The target was a DUF3791 domain-containing protein from Bacillota, and the sequence used may cover only one domain of it. The site, addressed here by an antibody Fv, spanned a helical surface and nearby loops, including the C-terminal tail. All structures and effects described were computed, and none rests on a binding measurement.

Target sequence: MLSVRSVGKKCRKNGEESDERTEKKISFTVACVNEFARRHNIGIQESFRYLFRFKGIDFIKENYEVEHTLDFETIVEDFGILCRKNGGIL

Starting Fv: VH: EVQLVQSGAEVKKPGASVKVSCKASGYTFTDYDFHWVRQAPGQGLEWIGGIIPLLGKAFYRRKFQGRVTMTADTSTSTVYMELSSLRSEDTAVYYCARFQNEEDPQSYWGQGTLVTVSS VL: DVQVTQSPSSLSASVGDRVTITCRSSESLSFYKGRNFLSWYLHKPGKAPQLLIYEASNRASGVPDRFSGSGSGTDFTLTISSLQPEDFATYYCQQYKNQPYTFGQGTKVEIK

Folding the sequences together gives this model.
């Protein structure tokens, strides 16, 4: 399981508010990777490698504002569809 | 130049197994997943399943579940499909394919492997 | 399973004719930002299938501009604006939104 703390911080704009938002995005990303792994019965590292390779991680980061409001079953389905558009089978 | 080259034609008896290979070249093997598609005489194209070389995991259409195994060998950049308990209706041309994506908007197919199942 | 159904099953046409083939899906093939997971293939006996159109309307590399695709959601169309001798083949639509990926039954385009 990827830890939010292992991903680190990416950006500082307005201090604490920017850092907090970055950590929320990282935490959401880790949760998405875990749920995708569970759904497809693969290891967490395998899930991250797959989502990274097929642009799923980029999708999470670019669409955080919408995706974090959805249930995980919907989110995982969205990841599958997007990854398949980028050459993946899942 | 992306190429997928398949093994040669096979003639089998009912109840036997066949293993078809598909060697990929011209790109990083684990960057794309593979699909297997067949066409029986007088029929359309039928998706059988596919494999994720990055993970060594395969997914099969339900009607083939239990009779098909797909594997990948990253050291030789080759994917395999093995179909067991062959029946006459399994006579078909079998294709491996790499489907299009945003980075490469082309699909690449092997030349096809005729598998004939006859008693 | 998502079913895709082509119309017509076959047609006869002359060189220079405009040809239209339709594909209907049992479920919407639309996804985020209006993208549609529908492709069109050309297939000749003894040859591998050849991608013509992906995402409903984008031509694959090297495909002549006489081939165009349109439609969204459940209804899609392939158009050949001026049929050439090399275009006599069987055409398939394919959905790739959900496994199992499914092909239409094919449309055979024959010389009149």
């Amino acid at each position: 399981m990827l830890s939010v703390r292992s991903v680190g911080k990416k950006c500082r704009k307005n201090g604490e508010e920017s850092d907090e938002r970055t950590e929320k995005k990282i935490s959401f990303t880790v949760a998405c990777v875990n749920e995708f792994a569970r759904r497809h019965n693969i290891g967490i590292q395998e899930s991250f490698r797959y989502l990274f390779r097929f642009k799923g991680i980029d999708f999470i980061k670019e669409n955080y504002e919408v995706e974090h409001t959805l249930d995980f079953e919907t989110i995982v389905e969205d990841f599958g569809i997007l990854c398949r558009k980028n050459g993946g089978i899942l | 130049e992306v190429q997928l080259v398949q093994s040669g034609a096979e003639v089998k008896k009912p109840g036997a197994s066949v293993k078809v290979s598909c060697k990929a070249s011209g790109y990083t093997f684990t960057d794309y997943d593979f699909h297997w598609v067949r066409q029986a005489p007088g029929q359309g194209l039928e998706w059988i399943g596919g494999i994720i070389p990055l993970l060594g995991k395969a997914f099969y259409r339900r009607k083939f579940q239990g009779r098909v195994t797909m594997t990948a060998d990253t050291s030789t950049s080759t994917v395999y499909m093995e179909l067991s308990s062959l029946r006459s209706e399994d006579t078909a041309v079998y294709y491996c394919a790499r489907f299009q994506n945003e980075e490469d908007p082309q699909s690449y197919w092997g030349q096809g492997t005729l598998v004939t199942v006859s008693s | 399973d998502v079913q895709v159904t082509q119309s017509p099953s076959s047609l006869s046409a002359s060189v220079g004719d405009r040809v239209t083939i339709t594909c209907r899906s049992s479920e919407s093939l639309s996804f985020y930002k209006g993208r549609n997971f529908l492709s069109w293939y050309l297939h000749k006996p003894g040859k591998a299938p050849q991608l013509l159109i992906y995402e409903a309307s984008n031509r694959a590399s090297g495909v002549p501009d006489r081939f165009s695709g349109s439609g969204s959601g459940t209804d899609f169309t392939l158009t050949i604006s001026s049929l050439q001798p090399e275009d006599f083949a069987t055409y398939y639509c394919q959905q790739y939104k959900n496994q199992p990926y499914t092909f239409g039954q094919g449309t055979k385009v024959e010389i009149k």

Residues are numbered sequentially along each chain, not by an antibody scheme. In the starting model, the heavy chain covered target Tyr50 and Arg53 and the tail residues Ile89 and Leu90. The light chain lay mainly against the helix bearing target Ile81, Arg84 and Lys85.

The first design, heavy Gly50→Leu in CDR-H2, was disfavored by the calculation relative to the start. The glycine had only grazed target Ile89, and the leucine variant could not be placed on the target with confidence. There may have been too little room for a large side chain beside the tail, although no reliable contacts were available to confirm this. The starting Fv remained the current lead.

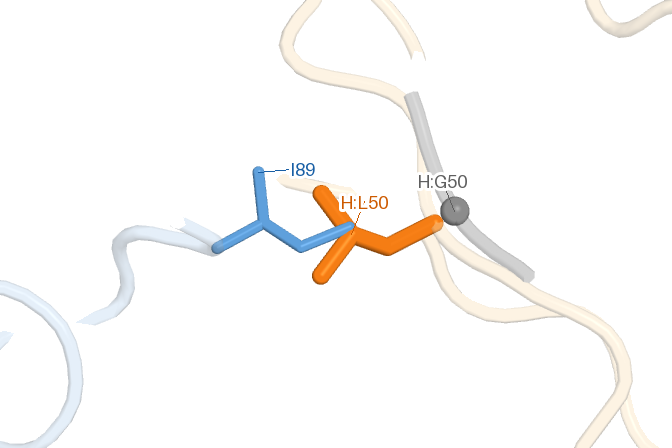
Heavy Gly50→Leu is overlaid on the starting pose near target Ile89, with the old residue in gray, the new in orange and the target in blue. The close-ups each come from a single predicted structure, whose polar contacts are dashed; the text follows the consensus of the predictions, so the two can differ.

Light Arg35→Glu, in CDR-L1, was expected to enhance affinity. The arginine had rested against target Lys85, bringing like charges together, whereas the glutamate formed a salt bridge with that lysine. Replacing repulsion with attraction was the likely source of the gain. Light Glu55 also came to lie against target Lys85, while heavy Lys57 lost a hydrogen bond to the backbone of target Asn41. This design became the current lead.

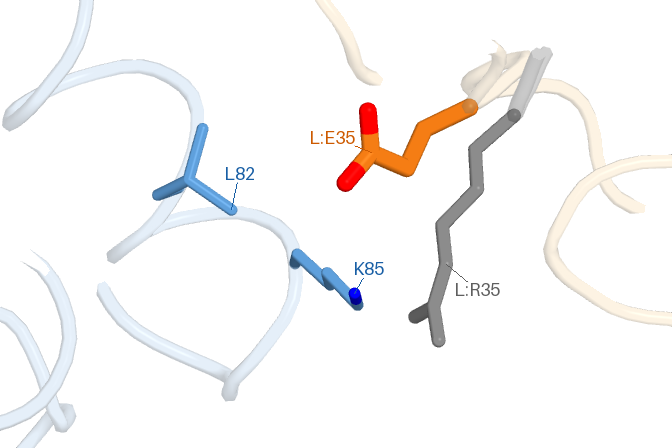
Light Arg35→Glu is shown with target Leu82 and Lys85.

Predicted affinity was essentially unchanged by light Tyr32→Leu, in the same loop. Both side chains packed against target Phe59, suggesting that an aliphatic group could serve this hydrophobic contact about as well as a ring. The tyrosine was retained.

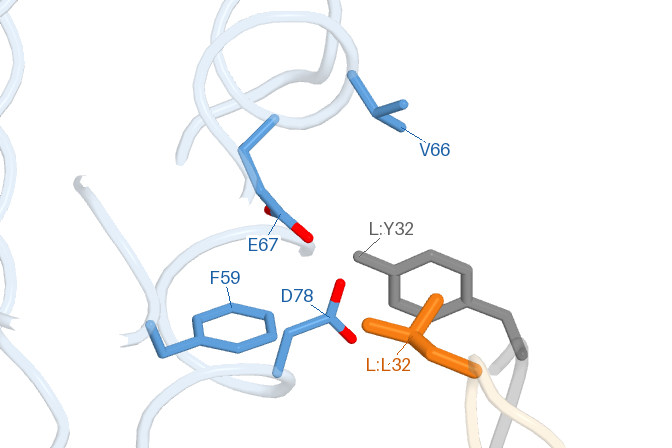
Light Tyr32→Leu is shown with target Phe59, Val66, Glu67 and Asp78.

In CDR-L2, light Glu55→Ser was predicted to be tolerated, without benefit. The glutamate had made both packing contact and a salt bridge with target Lys85; the serine had no persistent target contact. Light Glu35 gained packing against that lysine, however, and light Tyr32 gained a hydrogen bond to target Asp78, which may have offset the loss. The edit was not carried forward.

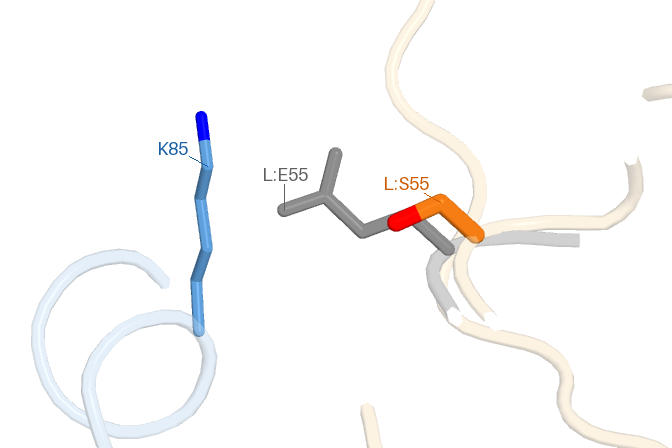
Light Glu55→Ser is shown with target Lys85.

A design combining heavy Tyr32→Trp in CDR-H1 with heavy Leu55→Asn in CDR-H2 had lower predicted affinity than the current lead. Heavy position 32 stayed peripheral, brushing target Phe54 before and Arg53 afterward. Heavy Leu55 had packed against target Ile42 and Glu46, which the polar asparagine scarcely reached. Hydrogen bonds were also gained and lost elsewhere. The loss of leucine packing was a plausible cause, but neither edit was examined alone, and both were dropped.

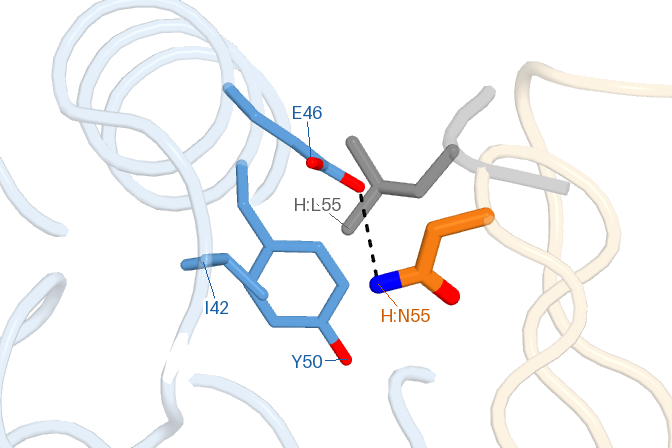
Heavy Leu55→Asn is shown with target Ile42, Glu46 and Tyr50.

Light Phe37→Leu, in CDR-L1, was favored by the calculation. The ring had contacted target Ile81 and Lys85, while the smaller leucine kept only the lysine contact, so local packing did not explain the gain. Across the interface, the salt bridge to target Arg53 passed from heavy Asp31 to heavy Asp33, and heavy Asp31 gained a backbone hydrogen bond to that arginine. Heavy His35 also bonded to the backbone of target Gly87, although light Glu55 lost its packing against target Lys85 and light Tyr101 its bond to the backbone of target Ile89. Reduced bulk may have let the Fv settle differently. The design became the current lead.

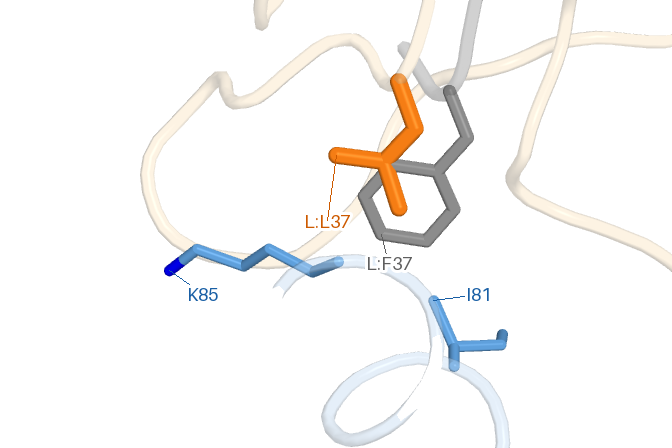
Light Phe37→Leu is shown with target Ile81 and Lys85.

The CDR-L3 edit light Asn98→Ser was neutral in the calculation. Either residue made only glancing contact with target Arg84, consistent with a position that contributed little directly. The asparagine stayed.

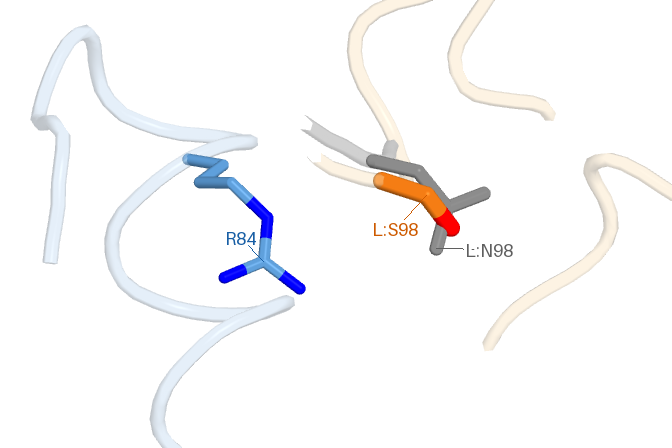
Light Asn98→Ser is shown with target Arg84.

Heavy Asn101→Thr, in CDR-H3, left predicted affinity about the same. Threonine, another small polar residue, preserved the packing against target Asn86. Neighboring heavy Glu102 gained a backbone hydrogen bond to that target residue, but this brought no clear advantage, and the edit was not adopted.

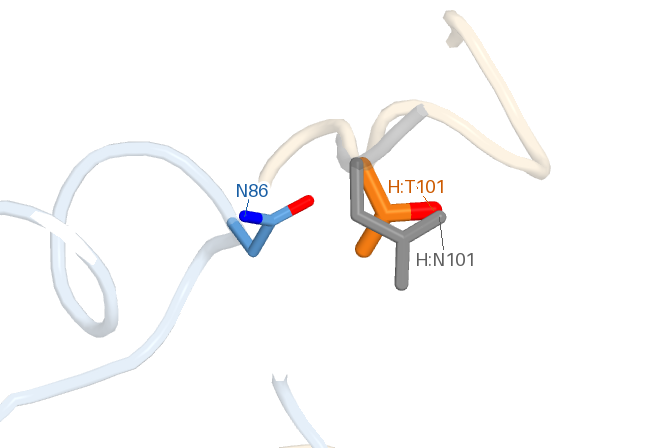
Heavy Asn101→Thr is shown with target Asn86.

Together, heavy Phe34→Leu in CDR-H1 and light Tyr101→Arg in CDR-L3 were predicted to be advantageous. Heavy position 34 made only marginal contact with target Ile89 in either form. Light Tyr101 had packed against target Arg84 and hydrogen-bonded to the backbone of Gly88, whereas the arginine bonded to the backbones of both. Its long side chain and multiple donors were well suited to reaching carbonyl oxygens.

Elsewhere, heavy Glu102 gained a backbone hydrogen bond to target Asn86, and light Tyr32 and Gln99 gained packing against target Glu67 and Arg84, respectively. Heavy Leu54 lost its packing against target Tyr50. Because the edits were made together, the gain could not be assigned to either. Both entered the current lead.

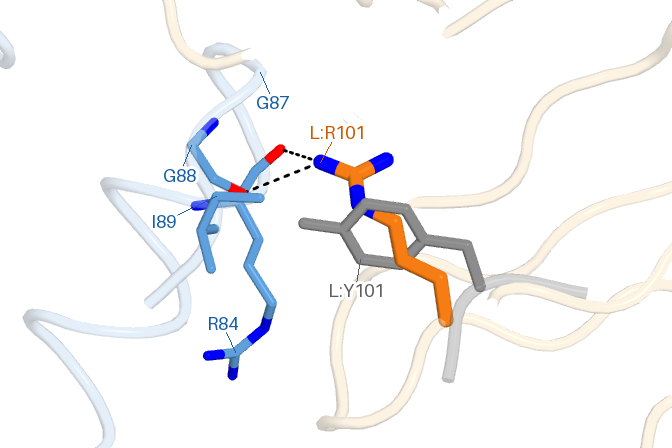
Light Tyr101→Arg is shown with target Arg84, Gly87, Gly88 and Ile89.

With heavy Gln100→Phe in CDR-H3, predicted affinity hardly moved. Both residues hydrogen-bonded to target Gly87 backbone to backbone, which probably explained why so different a side chain mattered so little. The glutamine was kept.

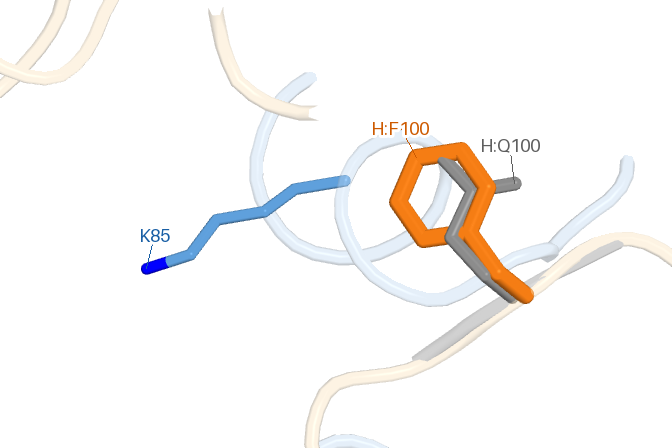
Heavy Gln100→Phe is shown with target Lys85.

Light Gln99→Glu, in CDR-L3, was predicted to be tolerated but offered no gain. Packing against target Arg84 persisted, while the hydrogen bond to the backbone of target Ile89 disappeared. The new carboxylate formed no salt bridge despite the nearby arginine, and the current lead was unchanged.

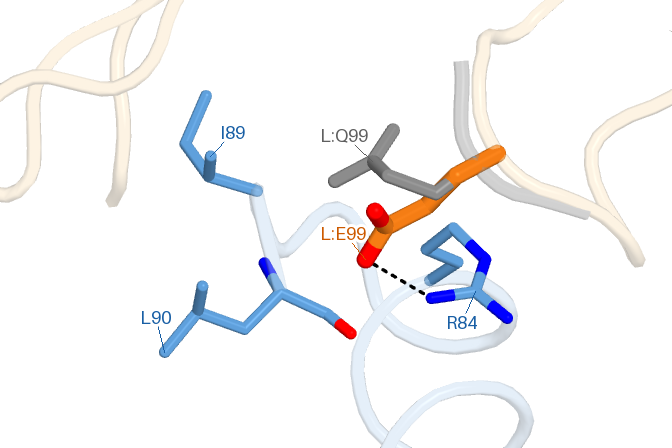
Light Gln99→Glu is shown with target Arg84, Ile89 and Leu90.

Heavy Leu54→Val, in CDR-H2, was neither favored nor disfavored. The leucine had lain against target Arg49, which the shorter valine only skimmed, so this contact appeared to contribute little. The edit was set aside.

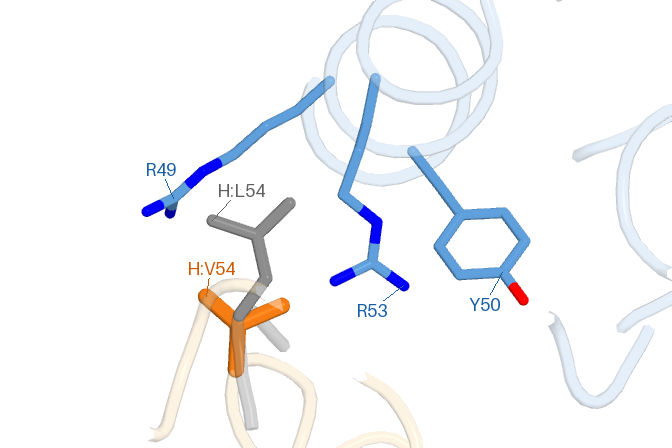
Heavy Leu54→Val is shown with target Arg49, Tyr50 and Arg53.

Heavy Asn101→Thr, repeated in CDR-H3 of the updated current lead, again made no appreciable difference to predicted affinity. Contact with target Asn86 was preserved, while light Tyr32 lost its packing against target Glu67. The two side chains thus seemed interchangeable in both backgrounds, and asparagine was retained.

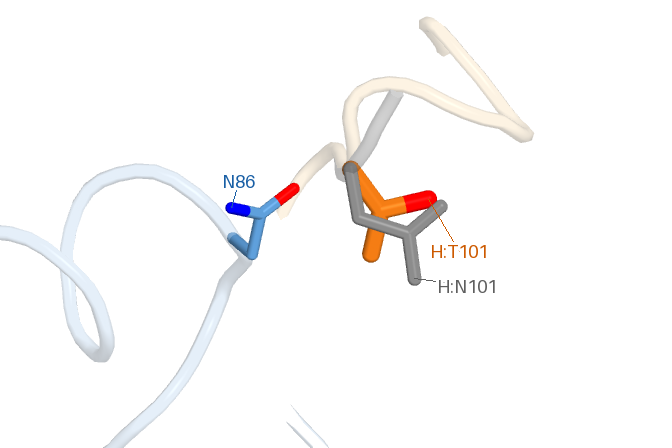
The repeated heavy Asn101→Thr edit is shown with target Asn86.

In CDR-L1, light Phe31→Arg was predicted to be tolerated, with no net change. The ring had contacted target Phe59, Asp78 and Ile81, of which the arginine kept only Ile81. Light Leu37 shifted from target Lys85 to Ile81, and light Tyr32 lost packing against target Glu67. New contacts may have compensated: heavy Lys57 packed against target Glu46, and light Gln99 bonded to the backbone of target Leu90. The edit was not kept.

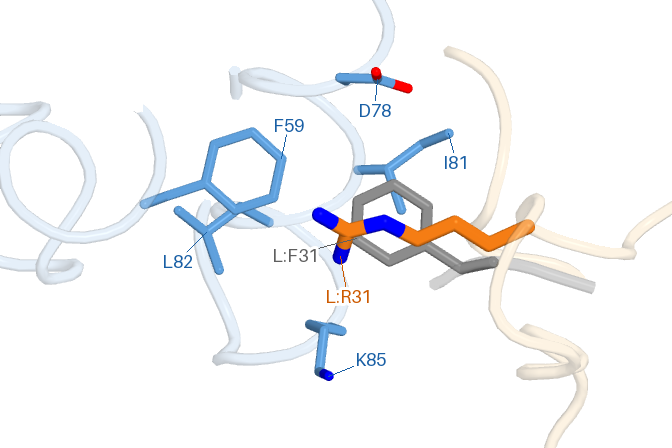
Light Phe31→Arg is shown with target Phe59, Asp78, Ile81, Leu82 and Lys85.

Heavy Asp33→Tyr, in CDR-H1, was expected to reduce affinity sharply. Besides packing, the aspartate had formed a salt bridge with target Arg53 and hydrogen bonds to target Tyr50 and the Ile89 backbone. The tyrosine lay against target Tyr50, Phe54, Gly88 and Ile89 but made none of these polar interactions. Heavy Thr30 also lost its backbone hydrogen bond to target Arg53, and heavy Ile52 its packing against target Ile89. A bulky neutral ring apparently could not replace a compact carboxylate linking helix and tail. The aspartate was retained.

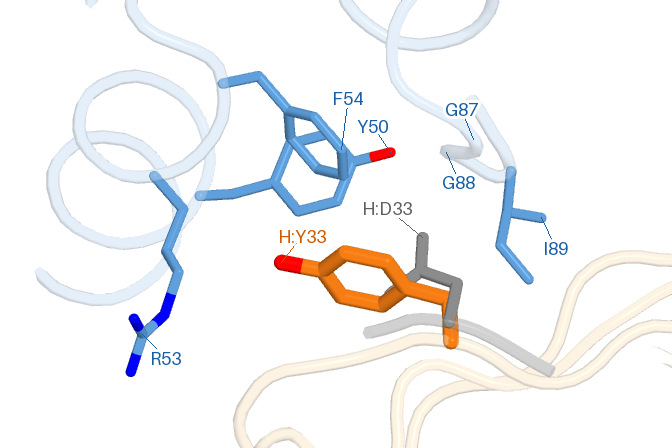
Heavy Asp33→Tyr is shown with target Tyr50, Arg53, Phe54, Gly87, Gly88 and Ile89.

Light Glu35→Asp, in CDR-L1, gave a predicted affinity similar to that of the current lead. The shorter acid kept the salt bridge to target Lys85 but no longer packed against it, a contact that light Glu55 picked up. Taken with the earlier replacement of arginine, this suggested that charge mattered more here than length. The glutamate stayed.

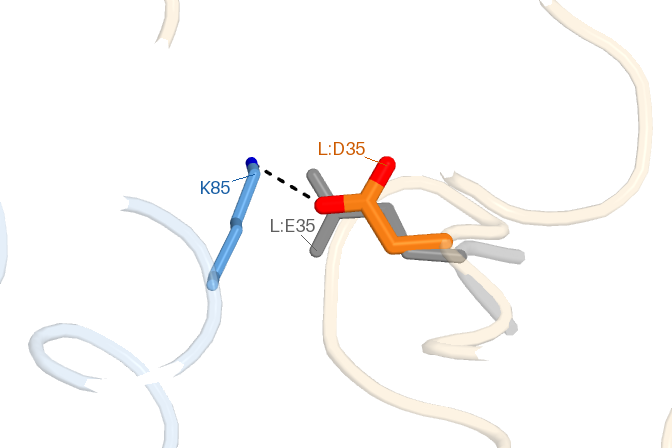
Light Glu35→Asp is shown with target Lys85.

The best design overall carried heavy Phe34→Leu together with light Arg35→Glu, Phe37→Leu and Tyr101→Arg. The calculation strongly favored it over the start, and its interface was predicted with confidence.

Final Fv: VH: EVQLVQSGAEVKKPGASVKVSCKASGYTFTDYDLHWVRQAPGQGLEWIGGIIPLLGKAFYRRKFQGRVTMTADTSTSTVYMELSSLRSEDTAVYYCARFQNEEDPQSYWGQGTLVTVSS VL: DVQVTQSPSSLSASVGDRVTITCRSSESLSFYKGENLLSWYLHKPGKAPQLLIYEASNRASGVPDRFSGSGSGTDFTLTISSLQPEDFATYYCQQYKNQPRTFGQGTKVEIK

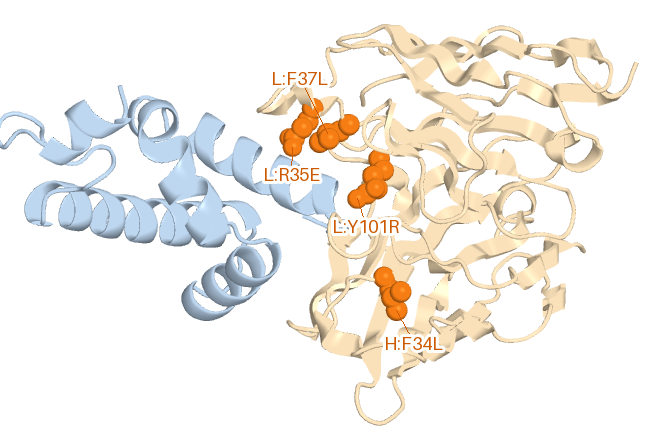
The final complex is shown with the target in pale blue, the Fv in pale orange and the side chains that differ from the start as orange spheres.

Overall, the predictions favored acidic side chains facing two of the target's basic residues: aspartate at heavy 33 for target Arg53, and glutamate or aspartate at light 35 for target Lys85. Beside that lysine, leucine was preferred to phenylalanine at light 37. Arginine at light 101, bonding to the target backbone, was favored in combination with leucine at heavy 34. Hydrophobic heavy Ile52 and Phe59 covered target Ile89 and Leu90 in the model, although neither was varied, and heavy Leu55 covered target Ile42.

Light positions 31, 32, 55, 98 and 99 and heavy positions 54, 100 and 101 each accepted the substitution tried, without predicted gain. The predictions argued against a positive charge at light 35, a bulky replacement for heavy Gly50, the pairing of tryptophan at heavy 32 with asparagine at heavy 55 and, most strongly, exchanging the polar network of heavy Asp33 for aromatic packing.